# Refining a minibinder against a carboxymuconolactone decarboxylase-like protein

The binder covers a largely hydrophobic surface of its target, a carboxymuconolactone decarboxylase-like domain-containing protein from Bacterioplanes sanyensis. Helices near the target's N-terminus present phenylalanine, methionine and alanine among polar neighbors, and a C-terminal loop completes the site.

Target sequence: MKRITFQQIPSAMMAGLMGTEETLRQLDWIDTRTLELMRYYISEINGCAYCLDMHYKEALHHGEQPERLHALRHWAAMPFYSDVEQCLLRWVEACVVGGSESDKQAAFEQLKQHYDNEQIAWLTLVISQMGQWNLLVKAFGFAAGHYQVS

The 93-residue minibinder meets this surface mainly through its third and fourth helices and its tail.

Starting sequence: SREFQKILQSLLDTLRDLAAANGAATPLYREYRDAVRAGKITEGNTSKVWAYIARGEKAVKDLPLTGAQRADLKRRLSDVFTMLFELLFGPVN

Folding the sequences together gives this model.
């Protein structure tokens, strides 16, 4: 059930939202498949059906495998994810779900084995930016299931 | 893409007609036109297109225009908005 239609989104708001998106697209030390894996997981945690459909399709378009997305909420028990991916998924959980400060520090320290502080700031922006879209889309009530990769 | 070029052209025509209706909008039209001609607007930086739509909307709202001019230009900006949104996010109903 829609509360705010896409035509009612202010154009200035879209300009800002897409500006962050384009900045994140310029990162050259992380591939799009990995970003889409993170975005899919963030959308699953936040329960944004529209975003989940979109990022499933975008992930597959960029070479992701359906079984890796299917099992993602159980990533720690599966042999599907690299060490780097596990650190990223743990960091996503620490930021989105929360937990103790010691759990967050541990997740951060593991991520530091693969990324420097500036890179982690960018990765955290990916997480917060996806969460922003999850919140907006859910609040507006966009219908899910119809996204088409262009 | 072909669809993106249609979006850029539709906004160009809209801003041109806005400037013809009220000369205060001429700098906005020329700035956008020059950016398009220079190849500075691509599918990789659509934030620029959204910003020009927003500036056009403000001008249509704020500048002296006839009721008919305002209604037509507002509709055309809404159409550009819709085309760009659907290009990026797919059809939404």
């Amino acid at each position: 059930m829609k509360r705010i239609t896409f035509q009612q989104i202010p154009s200035a708001m879209m300009a800002g939202l897409m500006g962050t998106e384009e900045t994140l697209r310029q990162l050259d030390w992380i591939d799009t498949r990995t970003l889409e894996l993170m975005r899919y997981y963030i959308s699953e945690i936040n329960g944004c059906a529209y975003c989940l459909d979109m990022h499933y399709k975008e992930a597959l378009h960029h070479g992701e495998q359906p079984e890796r997305l299917h099992a993602l909420r159980h990533w720690a028990a599966m042999p599907f994810y690299s060490d780097v991916e596990q650190c990223l998924l743990r960091w996503v959980e620490a930021c989105v779900v929360g937990g103790s400060e010691s759990d967050k520090q541990a997740a951060f320290e593991q991520l530091k084995q693969h990324y420097d502080n500036e890179q982690i700031a960018w990765l955290t922006l990916v997480i917060s930016q996806m969460g922003q879209w999850n919140l907006l889309v859910k609040a507006f009530g966009f219908a899910a299931g119809h996204y088409q990769v262009s | 893409s072909r669809e993106f070029q249609k979006i850029l052209q539709s906004l160009l025509d809209t801003l041109r007609d806005l400037a013809a209706a009220n000369g205060a909008a001429t700098p906005l039209y020329r700035e956008y036109r020059d950016a398009v001609r220079a190849g500075k607007i691509t599918e990789g930086n659509t934030s620029k297109v959204w910003a020009y739509i927003a500036r056009g909307e403000k001008a249509v709202k704020d500048l002296p225009l006839t009721g008919a001019q305002r209604a037509d230009l507002k509709r055309r900006l809404s159409d550009v908005f819709t085309m760009l949104f659907e290009l990026l996010f797919g059809p939404v109903n």

All structures and outcomes here are computed predictions, and real binding may differ. Each round tests one or more swaps against the baseline, the best design so far.

## Round 1: Position 93

With glutamate in place of Asn93, the binder's last residue, predicted binding is unchanged. Asparagine only grazes target Lys2, whereas glutamate forms a backbone hydrogen bond with it. Elsewhere, binder Glu86 gains contact with target Phe6, while binder Phe89 loses target Met54. The baseline stands.

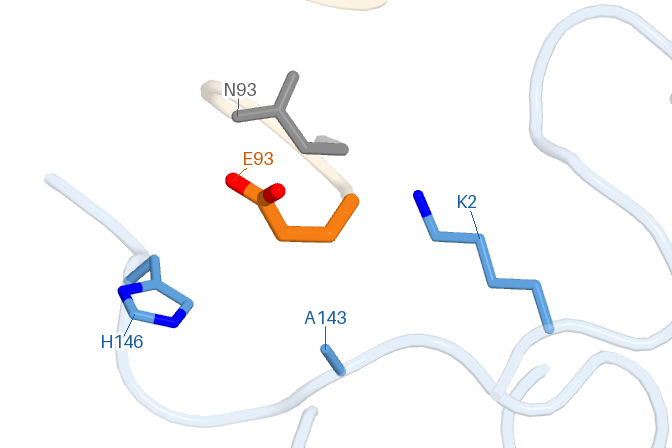
Glutamate (new, orange) in place of Asn93 (old, gray), with target Lys2, Ala143 and His146 in blue. Throughout, dashed lines are the polar contacts of just the one model drawn; the text counts only contacts that most of the models share.

## Round 2: Position 47

Glutamine in place of Ser47, in helix 3, makes a poorer predicted binder. Serine sits against target Ala15 and Met18 and hydrogen-bonds to Glu22. Glutamine keeps Ala15 and reaches Gly19 but loses the other two, probably because its longer side chain overshoots. Serine stays.

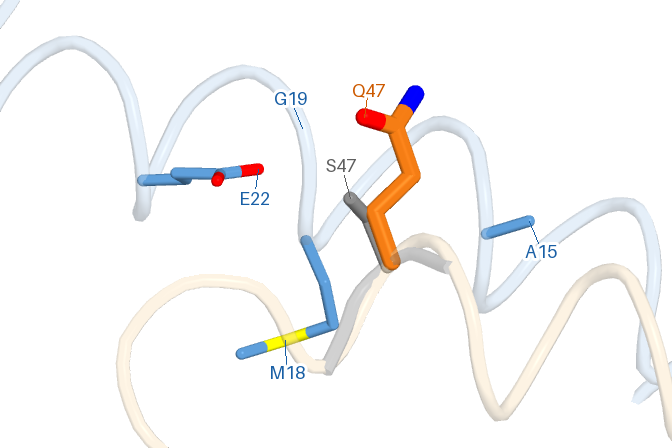
Glutamine in place of Ser47, with target Ala15, Met18, Gly19 and Glu22.

## Round 3: Position 89

Tyrosine in place of Phe89, in helix 4, is predicted to destabilize the complex. Phenylalanine nestles among target Met14, Met18, Met54 and Trp133, with a backbone hydrogen bond to target Tyr50. Tyrosine retains only Met54, suggesting that this greasy pocket accommodates a hydroxyl poorly. The swap is dropped.

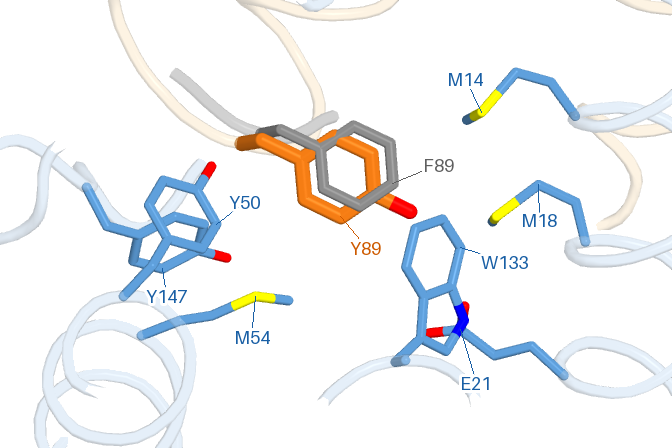
Tyrosine in place of Phe89, with target residues including Met14, Met18, Met54 and Trp133.

## Round 4: Position 53

With leucine in place of Ile53, in helix 3, computed binding goes up. Both isomers touch target Ser11, but binder Trp50 now reaches it too. Moving the side-chain branch away from the backbone may favor the helix and let that neighbor settle. Leu53 joins the baseline.

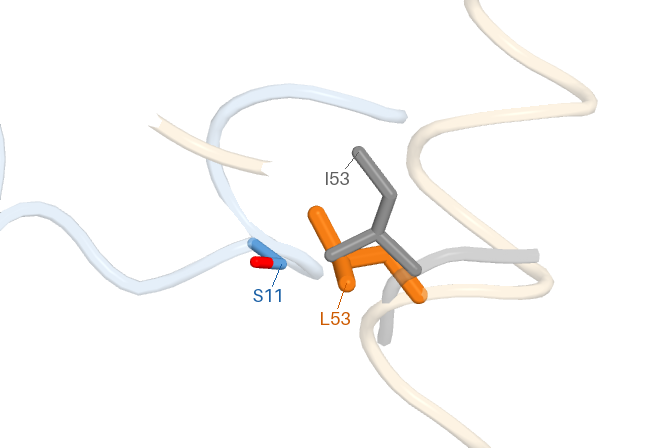
Leucine in place of Ile53, with target Ser11.

## Round 5: Position 88

Glutamine in place of Leu88, in helix 4, leaves predicted binding about the same. Glutamine rests against target Met18, which leucine only brushes, but the closer contact brings no evident advantage. The baseline keeps leucine.

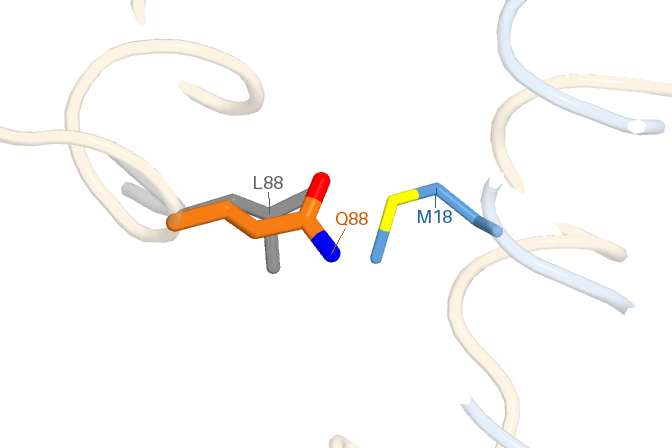
Glutamine in place of Leu88, with target Met18.

## Round 6: Position 46

With histidine in place of Thr46, in helix 3, predicted binding is reduced. Histidine adds contact with target Met18 and preserves the backbone hydrogen bond to Glu22, but the side-chain bond to that glutamate disappears. A small hydroxyl seems the better partner for the carboxylate, and threonine remains.

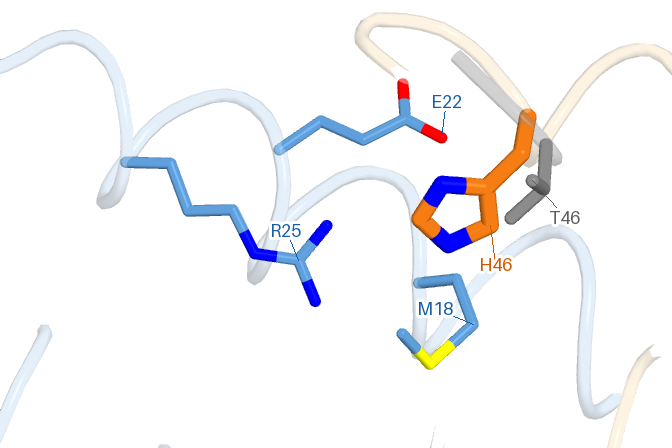
Histidine in place of Thr46, with target Met18, Glu22 and Arg25.

## Round 7: Position 50

Tyrosine in place of Trp50, in helix 3, keeps computed binding level. The smaller ring still covers target Met14, Ala15 and Met18, though both it and binder Leu53 lose target Ser11. Binder Phe85 and Glu86 pick up target Ile9 and Phe6, respectively, perhaps compensating. The baseline is retained.

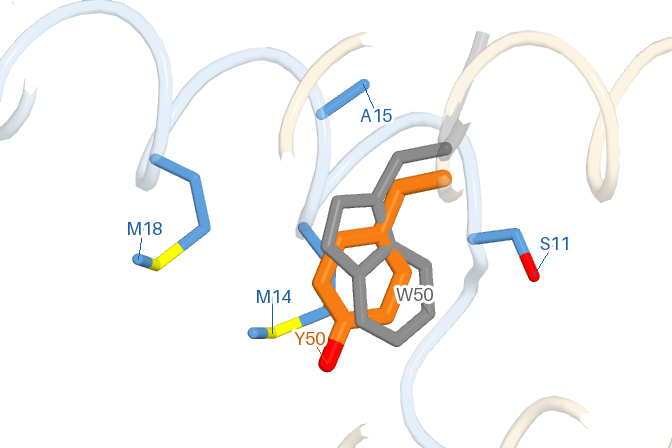
Tyrosine in place of Trp50, with target Ser11, Met14, Ala15 and Met18.

## Round 8: Position 86

With glutamine in place of Glu86, in helix 4, predicted binding is unchanged. Either residue merely skims target Phe6, so the negative charge appears to matter little. Glutamate stays.

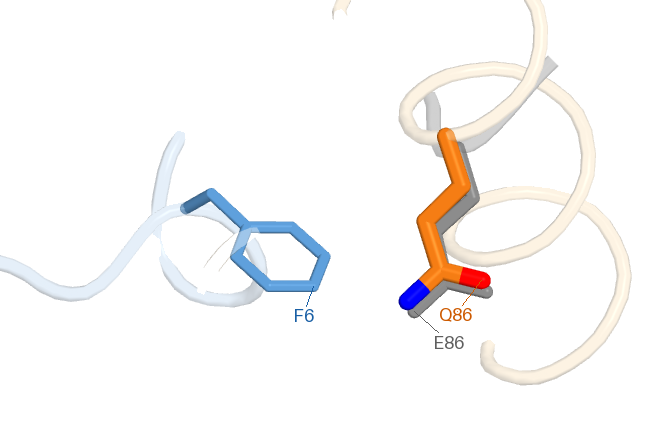
Glutamine in place of Glu86, with target Phe6.

## Round 9: Position 92

Phenylalanine in place of Val92, in the tail, gives a comparable predicted binder. The ring keeps target Phe6 and adds target Tyr50 and Phe142, but a backbone hydrogen bond to Lys2 goes. Binder Gly44 gains one to target Arg25, and binder Phe85 reaches target Ile9. The changes apparently balance, and valine is kept.

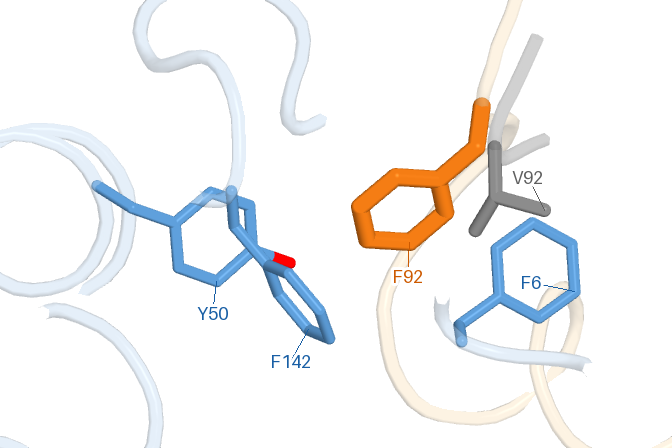
Phenylalanine in place of Val92, with target Phe6, Tyr50 and Phe142.

## Round 10: Position 89

With serine in place of Phe89, computed binding goes down. Packing against target Met14, Met18 and Trp133 vanishes, leaving glancing contact with target Tyr50 and Tyr147. Binder Val92 also loses target Phe6. Together with the tyrosine result, this suggests that the pocket needs both bulk and nonpolar character. Phenylalanine remains.

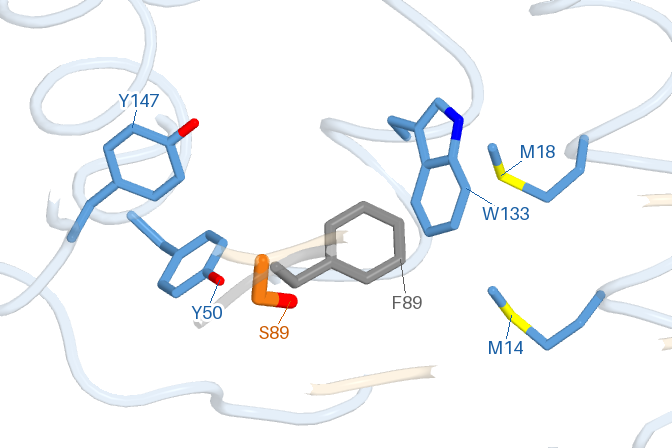
Serine in place of Phe89, with target Met14, Met18, Tyr50, Trp133 and Tyr147.

## Round 11: Positions 50 and 82

Tyrosine in place of Trp50, together with serine in place of Thr82 in helix 4, is predicted to stabilize the complex. The contact shifts of round 7 recur, and serine, like threonine, touches target Phe6. In addition, binder Val92 now meets the target's own Tyr50.

Since tyrosine alone is neutral, serine seems to contribute, by itself or in combination. Shedding a methyl group may let the helix seat more comfortably. Both swaps enter the baseline.

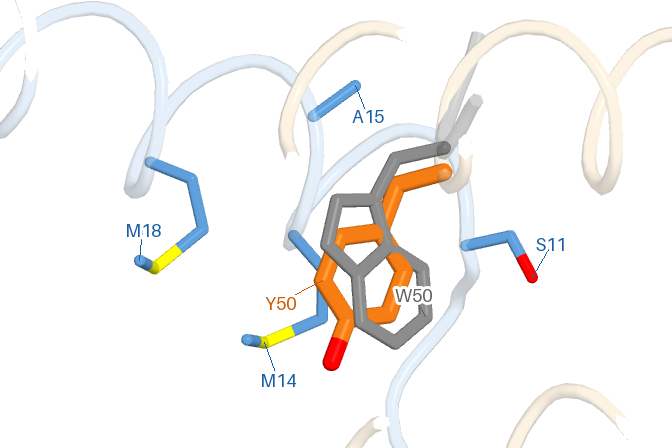
Tyrosine in place of Trp50, with target Ser11, Met14, Ala15 and Met18.

## Round 12: Position 85

Tyrosine in place of Phe85, in helix 4, yields a poorer predicted binder. Of target Phe6, Ile9, Met14 and Phe142, the ring retains only Phe6. Binder Glu86 loses target Phe6, and binder Phe89 loses target Trp133 and its bond to target Tyr50, although binder Asn93 gains target His146. A hydroxyl in this hydrophobic cluster probably unsettles the neighbors too. The swap is discarded.

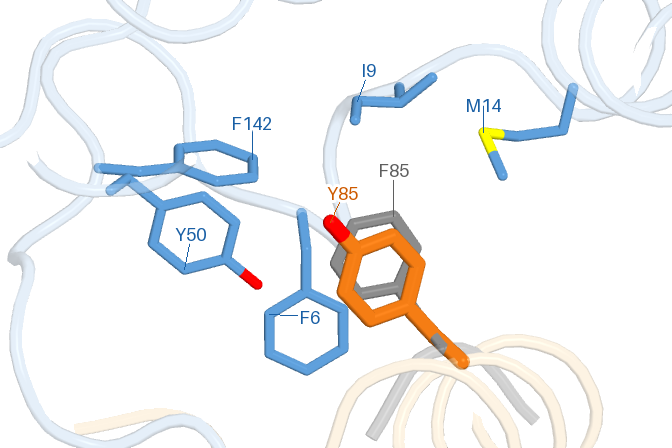
Tyrosine in place of Phe85, with target Phe6, Ile9, Met14, Tyr50 and Phe142.

## Round 13: Position 91

With tyrosine in place of Pro91, in the tail, predicted binding is reduced. Proline lies against target His146, while tyrosine only brushes it and Gln148. Binder Phe89 gains target Met54, but binder Val92 loses its backbone pairing with target Ala143, and binder Asn93 lets go of target Phe6 and Gln7. Proline, whose rigid ring may position the tail, stays.

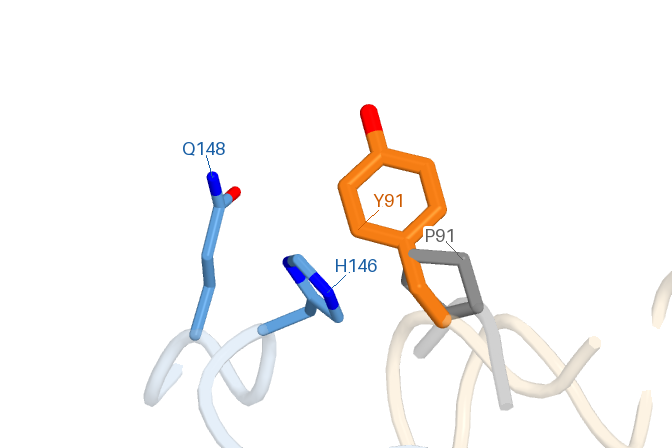
Tyrosine in place of Pro91, with target His146 and Gln148.

## Round 14: Position 88

Glutamine in place of Leu88 returns on the current baseline, and predicted binding is improved. Both residues make only marginal contact with target Met18 and Tyr147, so the contacts do not explain the gain. The swap, neutral in round 5, evidently depends on its background. Gln88 is carried forward.

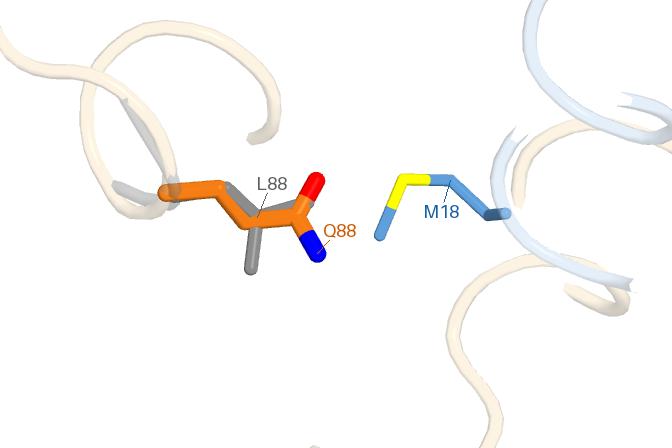
Glutamine in place of Leu88, with target Met18.

## Round 15: Position 50

With arginine in place of the binder's Tyr50, computed binding goes down sharply. Tyrosine covers target Met14, Ala15 and Met18, but the arginine variant cannot be placed reliably, so its contacts are unknown. A patch that accepts either aromatic ring probably resists burying a charge. Tyrosine is retained.

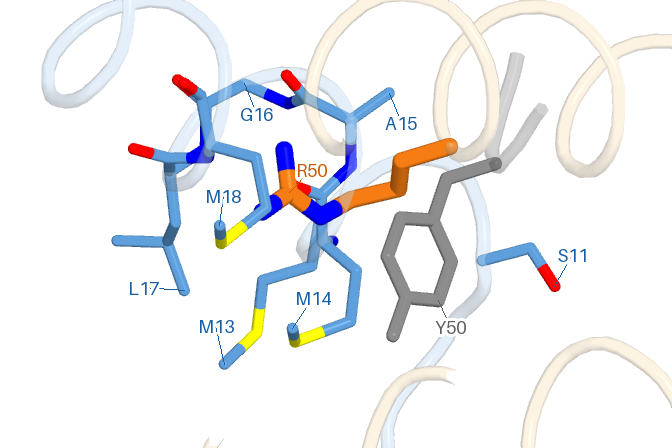
Arginine in place of binder Tyr50, overlaid on the baseline pose, with target residues including Met14, Ala15 and Met18.

## Round 16: Positions 91 and 92

Arginine in place of Pro91 and methionine in place of Val92 are together predicted to destabilize the complex. Arginine scarcely reaches target His146. Methionine keeps target Phe6 but loses target Tyr50, Phe142 and the backbone pairing with Ala143, while binder Asn93 again releases target Phe6 and Gln7. This resembles round 13, though the two swaps' effects cannot be separated. Neither is kept.

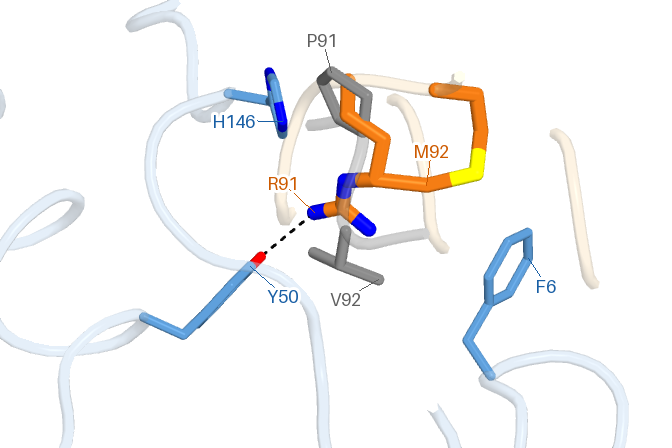
Arginine and methionine in place of Pro91 and Val92, with the old binder overlaid on the new pose beside target Phe6, Tyr50 and His146.

## What the target wants from a binder

The best design comes from round 14. It carries Tyr50, Leu53, Ser82 and Gln88, and is a far better predicted binder than the start.

Final sequence: SREFQKILQSLLDTLRDLAAANGAATPLYREYRDAVRAGKITEGNTSKVYAYLARGEKAVKDLPLTGAQRADLKRRLSDVFSMLFELQFGPVN

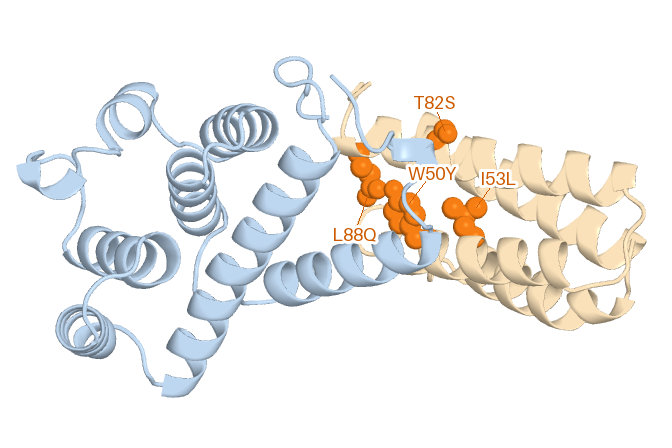
The final complex, with the target pale blue, the binder pale orange and side chains that differ from the start as orange spheres.

The predictions favor an aromatic core. Binder Phe81, Phe85 and Phe89 together cover target Phe6, Ile9, Met14, Met18, Trp133 and Phe142, while tyrosine or tryptophan at binder position 50 lies over the methionines and Ala15. Around this core they favor small hydroxyl residues at binder positions 46 and 47, facing target Glu22. Binder Gly44 and Glu57, both untested, add hydrogen bonds to target Arg25 and Ser11. In the tail, Pro91 appears to hold Val92 for backbone pairing with target Ala143.

The predicted gains come from leucine at binder position 53, serine at 82 alongside tyrosine at 50, and then glutamine at 88. The predictions disfavor hydroxyl-bearing residues at 85 or 89, arginine at 50, bulkier side chains at 46 or 47, and loss of the proline at 91.